User: What chemical problem does this site pose for an antibody? The target is a helix-turn-helix domain-containing protein from Corynebacterium, possibly just one domain of it.

Target sequence: MPESPRSPRALYPAWPHDEHVINPAHEVVQRFARAVERLALRTSTSDVARACNLPVATVSSVVRGAAWPSTLTLAKLEHGTGHHLWRVREKKHRIPPQ

Starting Fv: VH: EVQLVQSGAEVKKPGESLKISCKGSGYTFTSFFIGWVRQMPGKGLEWMGIIDPEDSDSRYSPSFQGQVTISADKSISTAYLQWSSLKASDTAMYYCARLSTGLEGMKFWGQGTLVTVSS VL: DIVMTQSPDSLAVSLGERATINCKSSQSFDKNHPETNYLAWYQQKPGQPPKLLIYWVSTRASGVPDRFSGSGSGTDFTLTISSLQAEDVAVYYCQQSQFSPPTFGQGTKVEIK

In silico complex, binder last:
């Protein structure tokens, strides 16, 4: 599957509600973006940004798909909101555990 | 095509109850929030509140908290706005609207329901 | 609540001339990345629901003519109609949804002079 330097919105026009996200890594990021979007709708984008000590533009970028979020941004969003937003597959070990 | 169809105009007396509806079609109803907007005669637009149809979680503007109830029945793709005891000051046009992707605002609107409350 | 104050309340403009509507917020929005702000403009004609024109300050909704444009940052936002047409007679509302609760401006009525 292609790794594009293009933004989520450029690859997926309906982001974060695009039904054609087949790439497993992209799909996880879309789920994260939807979770952030729901929190922002229940409160506000400003409230989410303040809770996470992030710029509003950064929170907006995650929801809109303006860029692929950094791992630090993802961590700040989970810590600041107190929600488990990032979900990784755990049923298969393609690299065996120790 | 996305459509929001609201219930018809209502003429009521103070103290009566009322429940008006907003039926969504042409999209997956539970995937988007529904908002309600009031417009009193000759006045501007007022945001009342929203509901997540998936779990019926609702949130209200402070001005409307405790004044109305927003609900949804996802089995029939319908959102509701409800009063237990109408006042003359509730006379207004009421719109439902679907929030667009990426917090783009309210792109899809119902046709409005005129509620008239007179003594 | 964030108060959005529009000016003027009413505006009369000759056909083909520029119409400018201002919207001022009681709270500052981001000045460095203005396109990230949740500021929208709606058009409402008599007997009709509002129609979304502009979102994210300056992005036109699909099907909205090029003569409509939005701009601004901080506390000051503007809707511009570059060449007023007969069908543009309406009331225009700004709306913020960045702070809770979302709030509308009081509206600006645009008429043909």
């Amino acid at each position: 599957m292609p790794e594009s330097p293009r933004s989520p919105r450029a690859l997926y026009p309906a982001w974060p509600h695009d039904e054609h996200v087949i790439n497993p890594a992209h799909e996880v990021v879309q789920r994260f973006a939807r979770a952030v979007e729901r929190l922002a709708l229940r409160t506000s984008t400003s409230d989410v940004a303040r809770a996470c000590n992030l710029p509003v533009a950064t929170v907006s970028s995650v929801v809109r798909g303006a860029a692929w979020p950094s791992t630090l941004t993802l961590a700040k969003l989970e810590h600041g909101t107190g929600h488990h937003l990032w979900r990784v597959r755990e049923k298969k070990h393609r690299i065996p555990p120790q | 095509e996305v459509q929001l169809v609201q219930s018809g105009a209502e003429v009521k007396k103070p103290g009566e109850s009322l429940k008006i509806s907003c039926k969504g079609s042409g999209y997956t109803f539970t995937s988007f929030f529904i908002g309600w907007v009031r417009q009193m005669p000759g006045k501007g637009l007022e945001w009342m509140g929203i509901i997540d149809p998936e779990d019926s979680d609702s949130r209200y503007s402070p001005s409307f908290q405790g004044q109305v109830t927003i609900s949804a029945d996802k089995s029939i793709s319908t959102a509701y706005l409800q009063w237990s005891s109408l006042k003359a000051s509730d006379t207004a046009m009421y719109y439902c609207a679907r929030l667009s992707t990426g917090l783009e605002g309210m792109k899809f609107w119902g046709q409005g329901t005129l509620v008239t409350v007179s003594s | 609540d964030i108060v959005m104050t529009q000016s003027p309340d009413s505006l009369a403009v000759s056909l083909g001339e520029r119409a400018t509507i201002n919207c001022k917020s009681s709270q500052s929005f981001d000045k460095n990345h203005p396109e990230t702000n949740y500021l929208a403009w709606y058009q409402q004609k008599p007997g009709q629901p509002p129609k979304l024109l502009i979102y994210w300050v300056s992005t036109r909704a699909s099907g909205v003519p090029d003569r409509f444009s939005g701009s601004g940052s901080g506390t000051d936002f503007t809707l511009t109609i570059s060449s007023l047409q007969a069908e543009d007679v309406a009331v225009y509302y700004c709306q913020q949804s960045q702070f809770s609760p979302p709030t509308f401006g009081q509206g600006t009525k645009v008429e043909i002079k």

Advisor: The mostly helical site mixes positive charges (R38, R42, R64) with nonpolar side chains (L41, A57, V63) and small hydroxyl groups (T45, S46, S60). A binder has to cover the greasy parts without stranding their polar neighbours away from water. Every structure and outcome here is computed by a prediction model, with no binding measured.

Binder residues carry VH or VL, and all others are the target's. Numbering runs sequentially along each chain, without an antibody scheme. Each step is compared with the parent, the best design so far.

User: What does VH L99P do?

Advisor: Predicted binding is reduced. VH L99, in CDR-H3, rests against L41, while the proline variant cannot be placed reliably on the target. Proline may both remove that nonpolar contact and distort the loop.

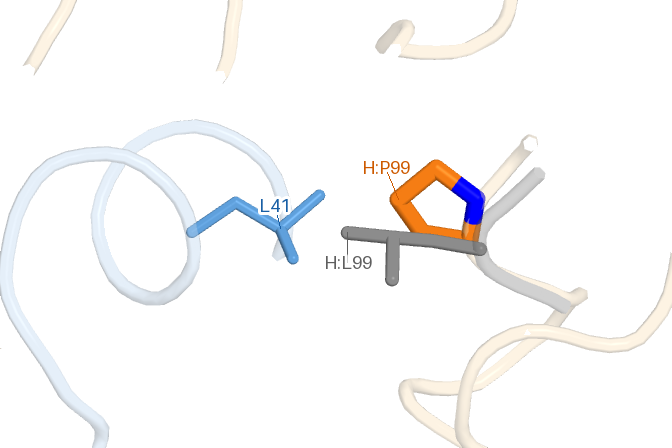
VH L99P beside target L41, with the old side chain gray, the new one orange and the target's residues blue. These views use one predicted model apiece and draw its polar contacts as dashes; some don't hold up in repeat predictions, and the text doesn't count them.

User: And VH I50D?

Advisor: Computed binding goes down. VH I50, in CDR-H2, also lies against L41. No dependable complex emerges with aspartate, but burying a carboxylate beside a leucine would plausibly be costly.

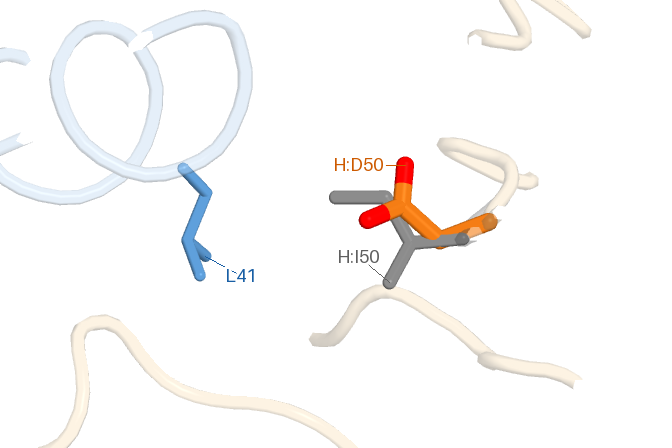
VH I50D, shown with target L41.

User: What about VH E54Q?

Advisor: Predicted binding is essentially unchanged, so the parent stays. The CDR-H2 glutamate only grazes R38, and glutamine makes no lasting contact. This peripheral charge seems to contribute little.

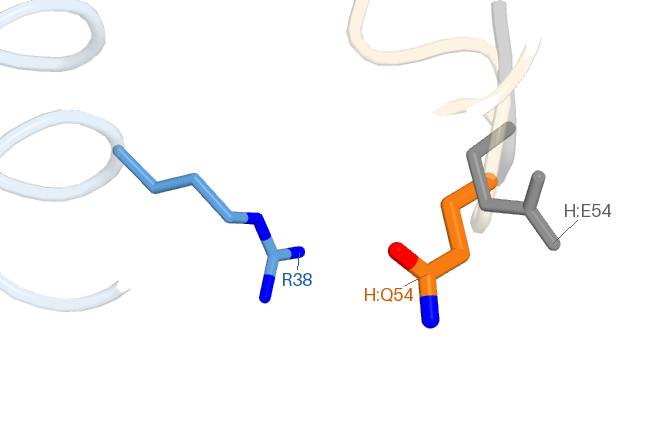
VH E54Q near target R38.

User: How do VH F33L and VH L103V fare together?

Advisor: Computed binding holds about level, and neither edit is kept. In CDR-H1, VH L33 covers R38, L41 and R42 as phenylalanine does. In CDR-H3, the shorter VH V103 retains L41 but loses E37 and V63. Meanwhile the VH S31 backbone gains a hydrogen bond to R38, and VH I50 reaches R42, which may offset the losses.

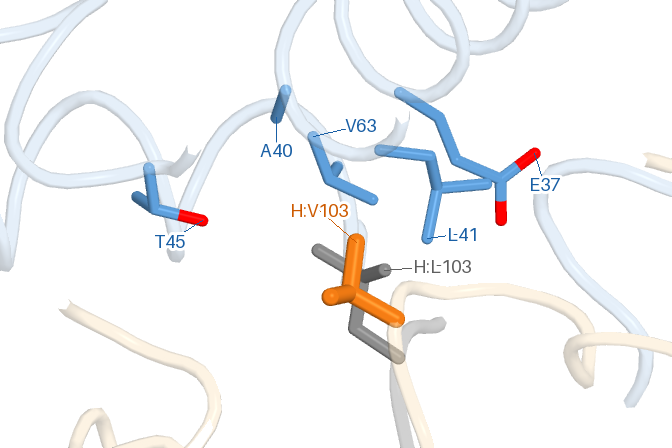
VH L103V among target E37, A40, L41, T45 and V63.

User: What happens with VH I50F and VH R59L?

Advisor: The variant is a poorer predicted binder. In the parent, these CDR-H2 residues meet L41 and R42 respectively, but the new arrangement is uncertain. The ring might crowd L41, or leucine might suit the polar surroundings of R42 poorly. The pair leaves the cause open.

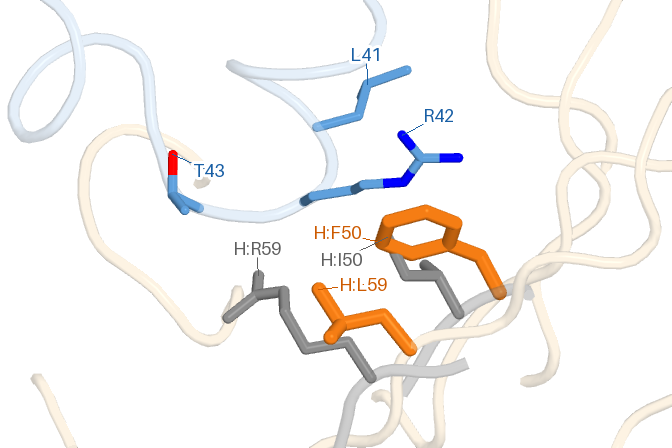
VH R59L and VH I50F with target L41, R42 and T43.

User: And VL W56K?

Advisor: Predicted binding is greatly reduced. The CDR-L2 tryptophan lies against R64, and the lysine variant has no trustworthy placement. An aromatic face is a good partner for arginine, whereas lysine would remove that surface and bring a like charge close.

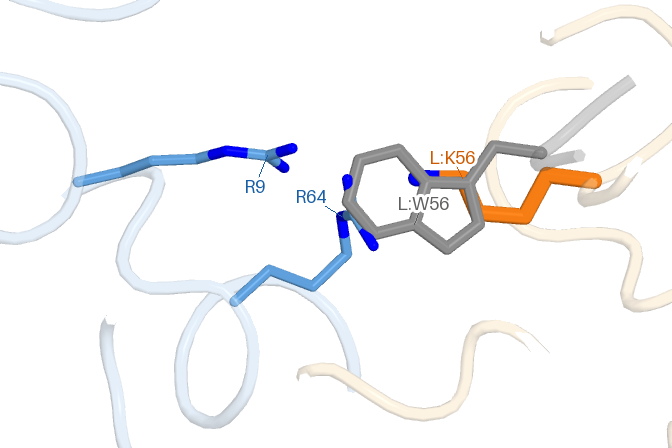
VL W56K with target R9 and R64.

User: What comes of VH D57S with VL F99L?

Advisor: Computed binding goes down sharply. In the parent, VH D57 in CDR-H2 sits against R42 and forms a salt bridge with it, while VL F99 in CDR-L3 covers S46. The edits remove a charge and an aromatic ring, and the resulting complex is too uncertain to show which matters.

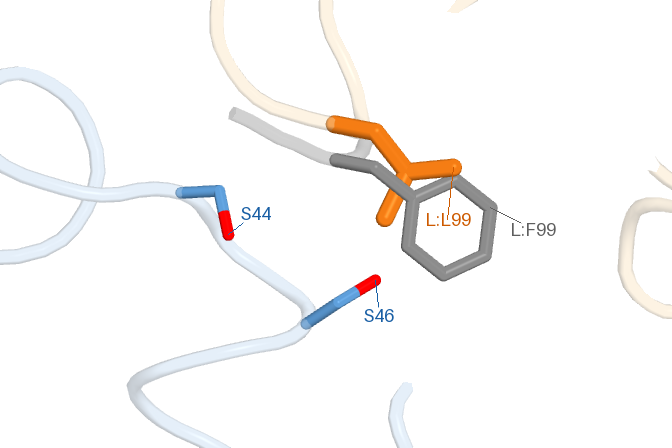
VL F99L beside target S44 and S46.

User: How about VH I50V with VL S100N?

Advisor: Predicted binding is about the same, and the parent stands. Valine keeps only a faint touch on L41. In CDR-L3, VL S100 skims T43, S44 and D47, whereas asparagine settles against T43. A smaller nonpolar residue appears tolerable at VH position 50, though the edits could be offsetting each other.

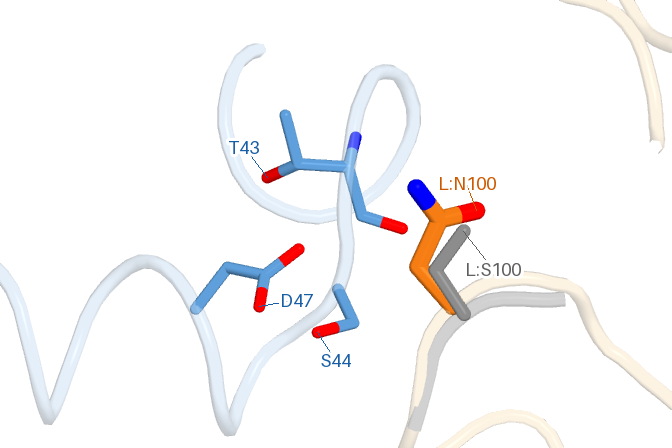
VL S100N with target T43, S44 and D47.

User: What do VH T101I and VL T36D do?

Advisor: They give a much poorer predicted binder. VH T101 in CDR-H3 meets H17, and VL T36 in CDR-L1 meets A57, but the variant finds no clear binding position. Extra bulk near the H17 loop or a charge against A57 could be responsible.

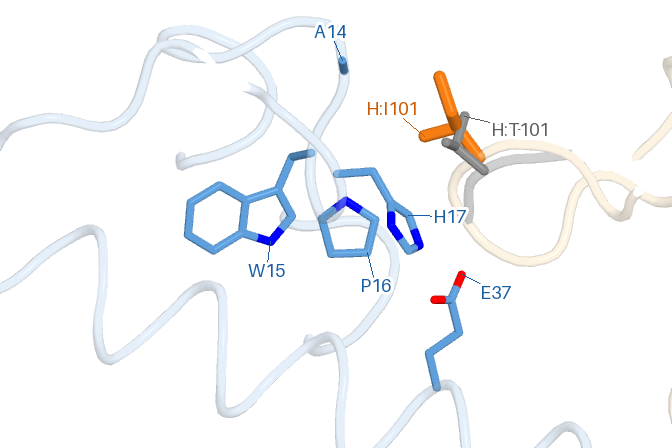
VH T101I with target A14, W15, P16, H17 and E37.

User: And VL T36S?

Advisor: Predicted binding is improved, and this design becomes the parent. Serine keeps the contact with A57, and its backbone gains a hydrogen bond to S60. Removing threonine's methyl group may let the loop sit closer to the helix.

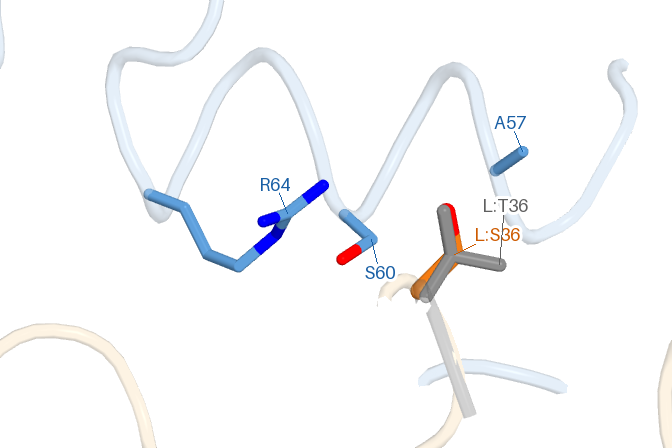
VL T36S beside target A57, S60 and R64.

User: What about VH D57Q?

Advisor: Computed binding hardly moves, so the edit is not carried forward. The salt bridge to R42 disappears, and glutamine only brushes that arginine. However, VH R59 gains hydrogen bonds to the backbone of L41, R42 and T43, which may compensate. The charge thus looks dispensable here, so it cannot simply be blamed for the earlier drop involving VH D57S.

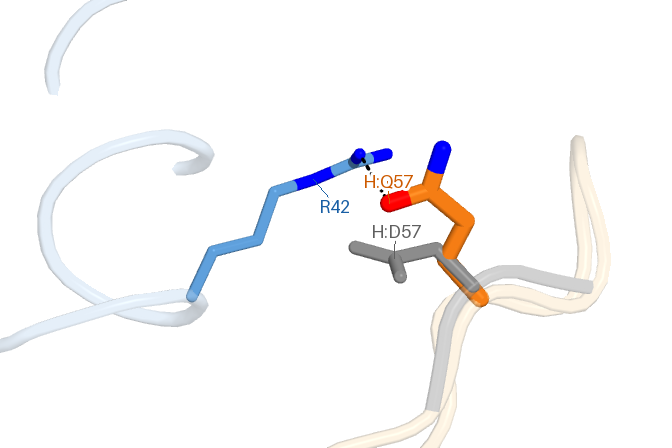
VH D57Q next to target R42.

User: How does VL W56E fare?

Advisor: Computed binding goes down steeply, with no reliable complex to inspect. Glutamate could in principle pair with R64, yet it fails to replace the tryptophan there. Since both charges fare badly, loss of the broad aromatic surface is the likelier explanation.

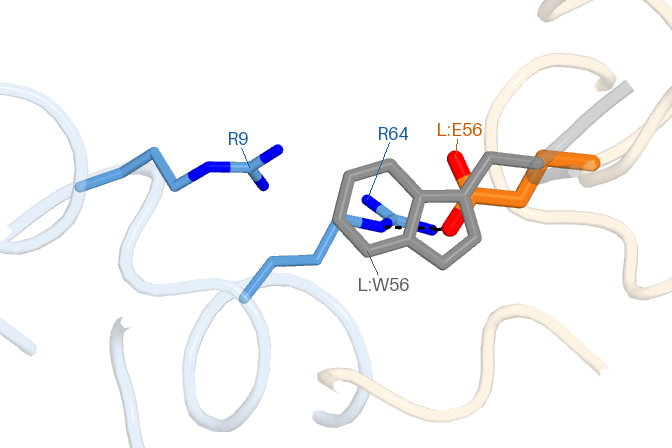
VL W56E with target R9 and R64.

User: And VL S36V?

Advisor: This is a poorer predicted binder, so serine stays. Valine still meets A57, but the backbone hydrogen bond to S60 is lost, and a new one from the VL Q98 backbone to S46 does not appear to make up for it. Valine and threonine both branch close to the backbone, suggesting that this spot prefers a small, unbranched residue.

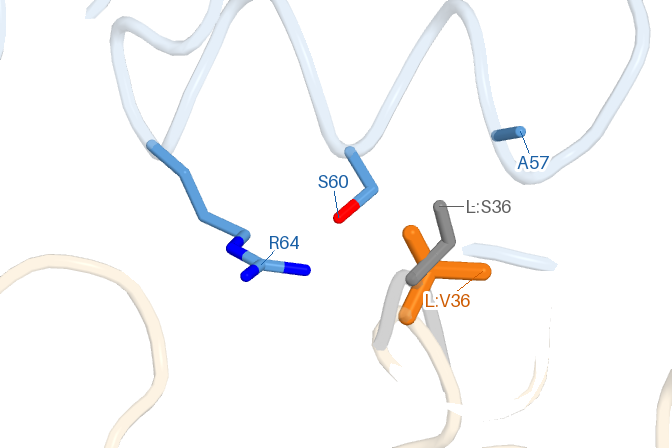
VL S36V beside target A57, S60 and R64.

User: What happens with VH T101S and VL Y38N?

Advisor: Computed binding goes up, and both edits enter the parent. Going into this step, VH T101 only grazes A14, W15, P16, H17 and E37, whereas serine nestles against H17. In CDR-L1, VL Y38 lies against T45 and S60 and hydrogen bonds to S60. Asparagine instead bonds to T45 and R64.

VH R59 also gains a hydrogen bond to the R42 backbone, although this brings like charges close. The smaller polar side chains may fit more snugly, but neither edit can be credited alone.

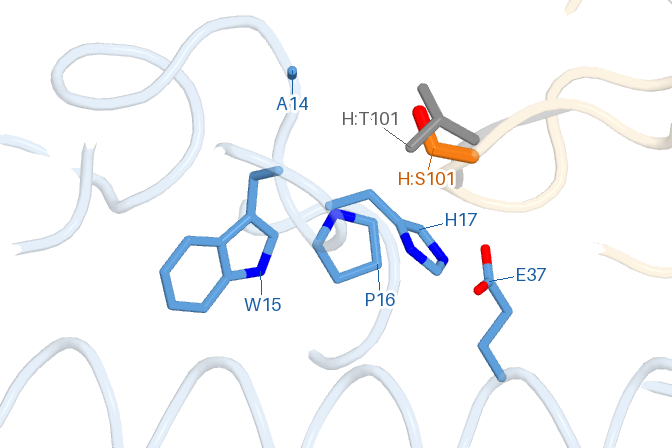
VH T101S with target A14, W15, P16, H17 and E37.

User: What about VH S100G with VL F99W?

Advisor: The result is a better predicted binder and becomes the parent. Tryptophan keeps the ring contact with S46 and adds a hydrogen bond to it, which phenylalanine's side chain cannot offer. In CDR-H3, glycine merely skims E37, as serine does, and elsewhere VL Q98 loses its contact with V56. The new bond is a plausible cause, but glycine could also help by relaxing the loop.

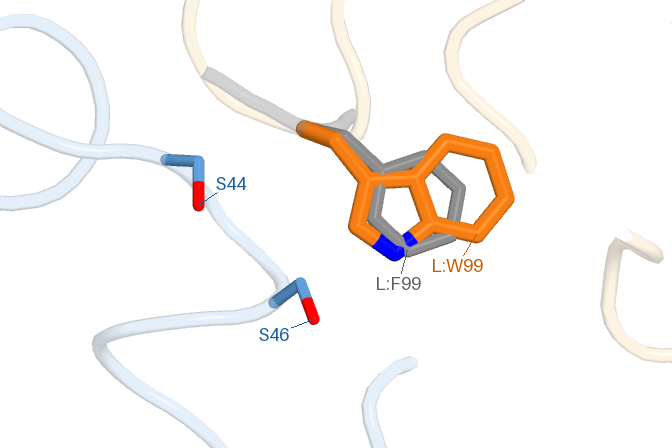
VL F99W beside target S44 and S46.

User: And VH G102I with VH E104L?

Advisor: Predicted binding is strongly reduced, and the parent is retained. In CDR-H3, the VH G102 backbone hydrogen bonds to E37, whereas isoleucine loses that bond and leans on L41. VH position 104 makes no consistent target contact with either side chain.

Hydrogen bonds also vanish between VH S101 and the A14 backbone and between the VL E35 backbone and R64, although the VL Q98 backbone gains one to S46. Added bulk may shift the loop and disturb its neighbours, but the two edits are not separated.

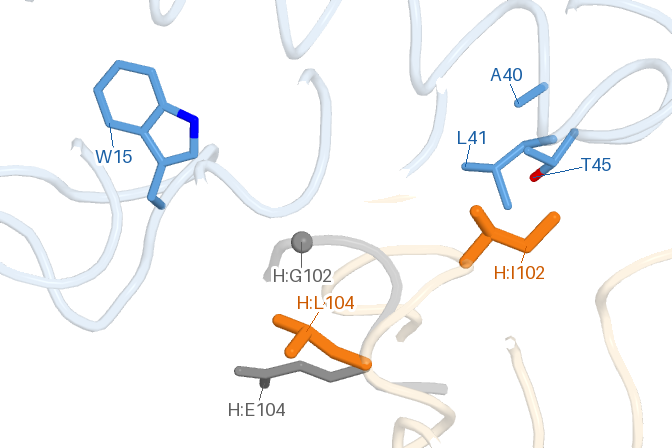
VH G102I and VH E104L with target W15, A40, L41 and T45, the old binder overlaid on the new pose.

User: Which design is best overall?

Advisor: The one carrying VH S100G, VH T101S, VL T36S, VL Y38N and VL F99W. It is a far better predicted binder than the start, with a confidently modelled interface.

Final Fv: VH: EVQLVQSGAEVKKPGESLKISCKGSGYTFTSFFIGWVRQMPGKGLEWMGIIDPEDSDSRYSPSFQGQVTISADKSISTAYLQWSSLKASDTAMYYCARLGSGLEGMKFWGQGTLVTVSS VL: DIVMTQSPDSLAVSLGERATINCKSSQSFDKNHPESNNLAWYQQKPGQPPKLLIYWVSTRASGVPDRFSGSGSGTDFTLTISSLQAEDVAVYYCQQSQWSPPTFGQGTKVEIK

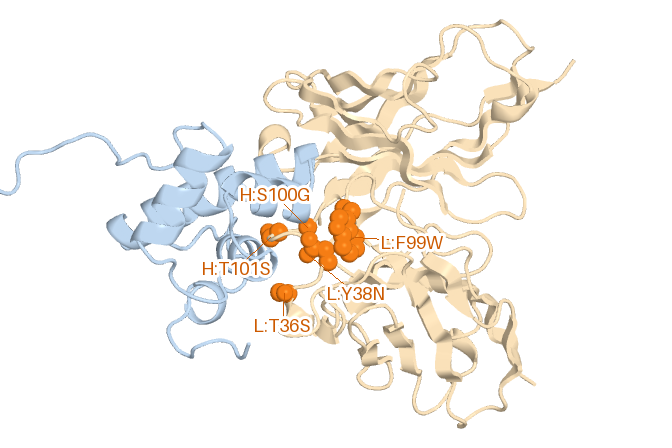
The whole final complex, with the target pale blue, the binder pale orange and side chains that differ from the start as orange spheres.

User: So what does this target want from a binder?

Advisor: The predictions favor nonpolar cover for L41, supplied by VH F33 and VH L103, with somewhat smaller replacements tolerated together. Beside it, acidic VH D52 pairs with R38 and R42, and VH D55 and VH D57 with R42, though glutamine can stand in for VH D57. Against R64, they strongly favor the aromatic VL W56 over either charge.

Around these sit hydrogen bonds: VL S36 to S60, VL N38 to T45, VL W99 and the VL Q98 backbone to S46, VH S101 to A14, and VH G102 to E37. That suggests small residues where loops approach the target, and an aromatic hydrogen bond donor at S46. Among the retained edits, only VL T36S shows its benefit alone.

The predictions argue against proline at VH 99, aspartate at VH 50 and branching near the backbone at VL 36. With less certainty, because the evidence comes from paired edits, they also discourage extra bulk at VH 50, VH 101 and VH 102.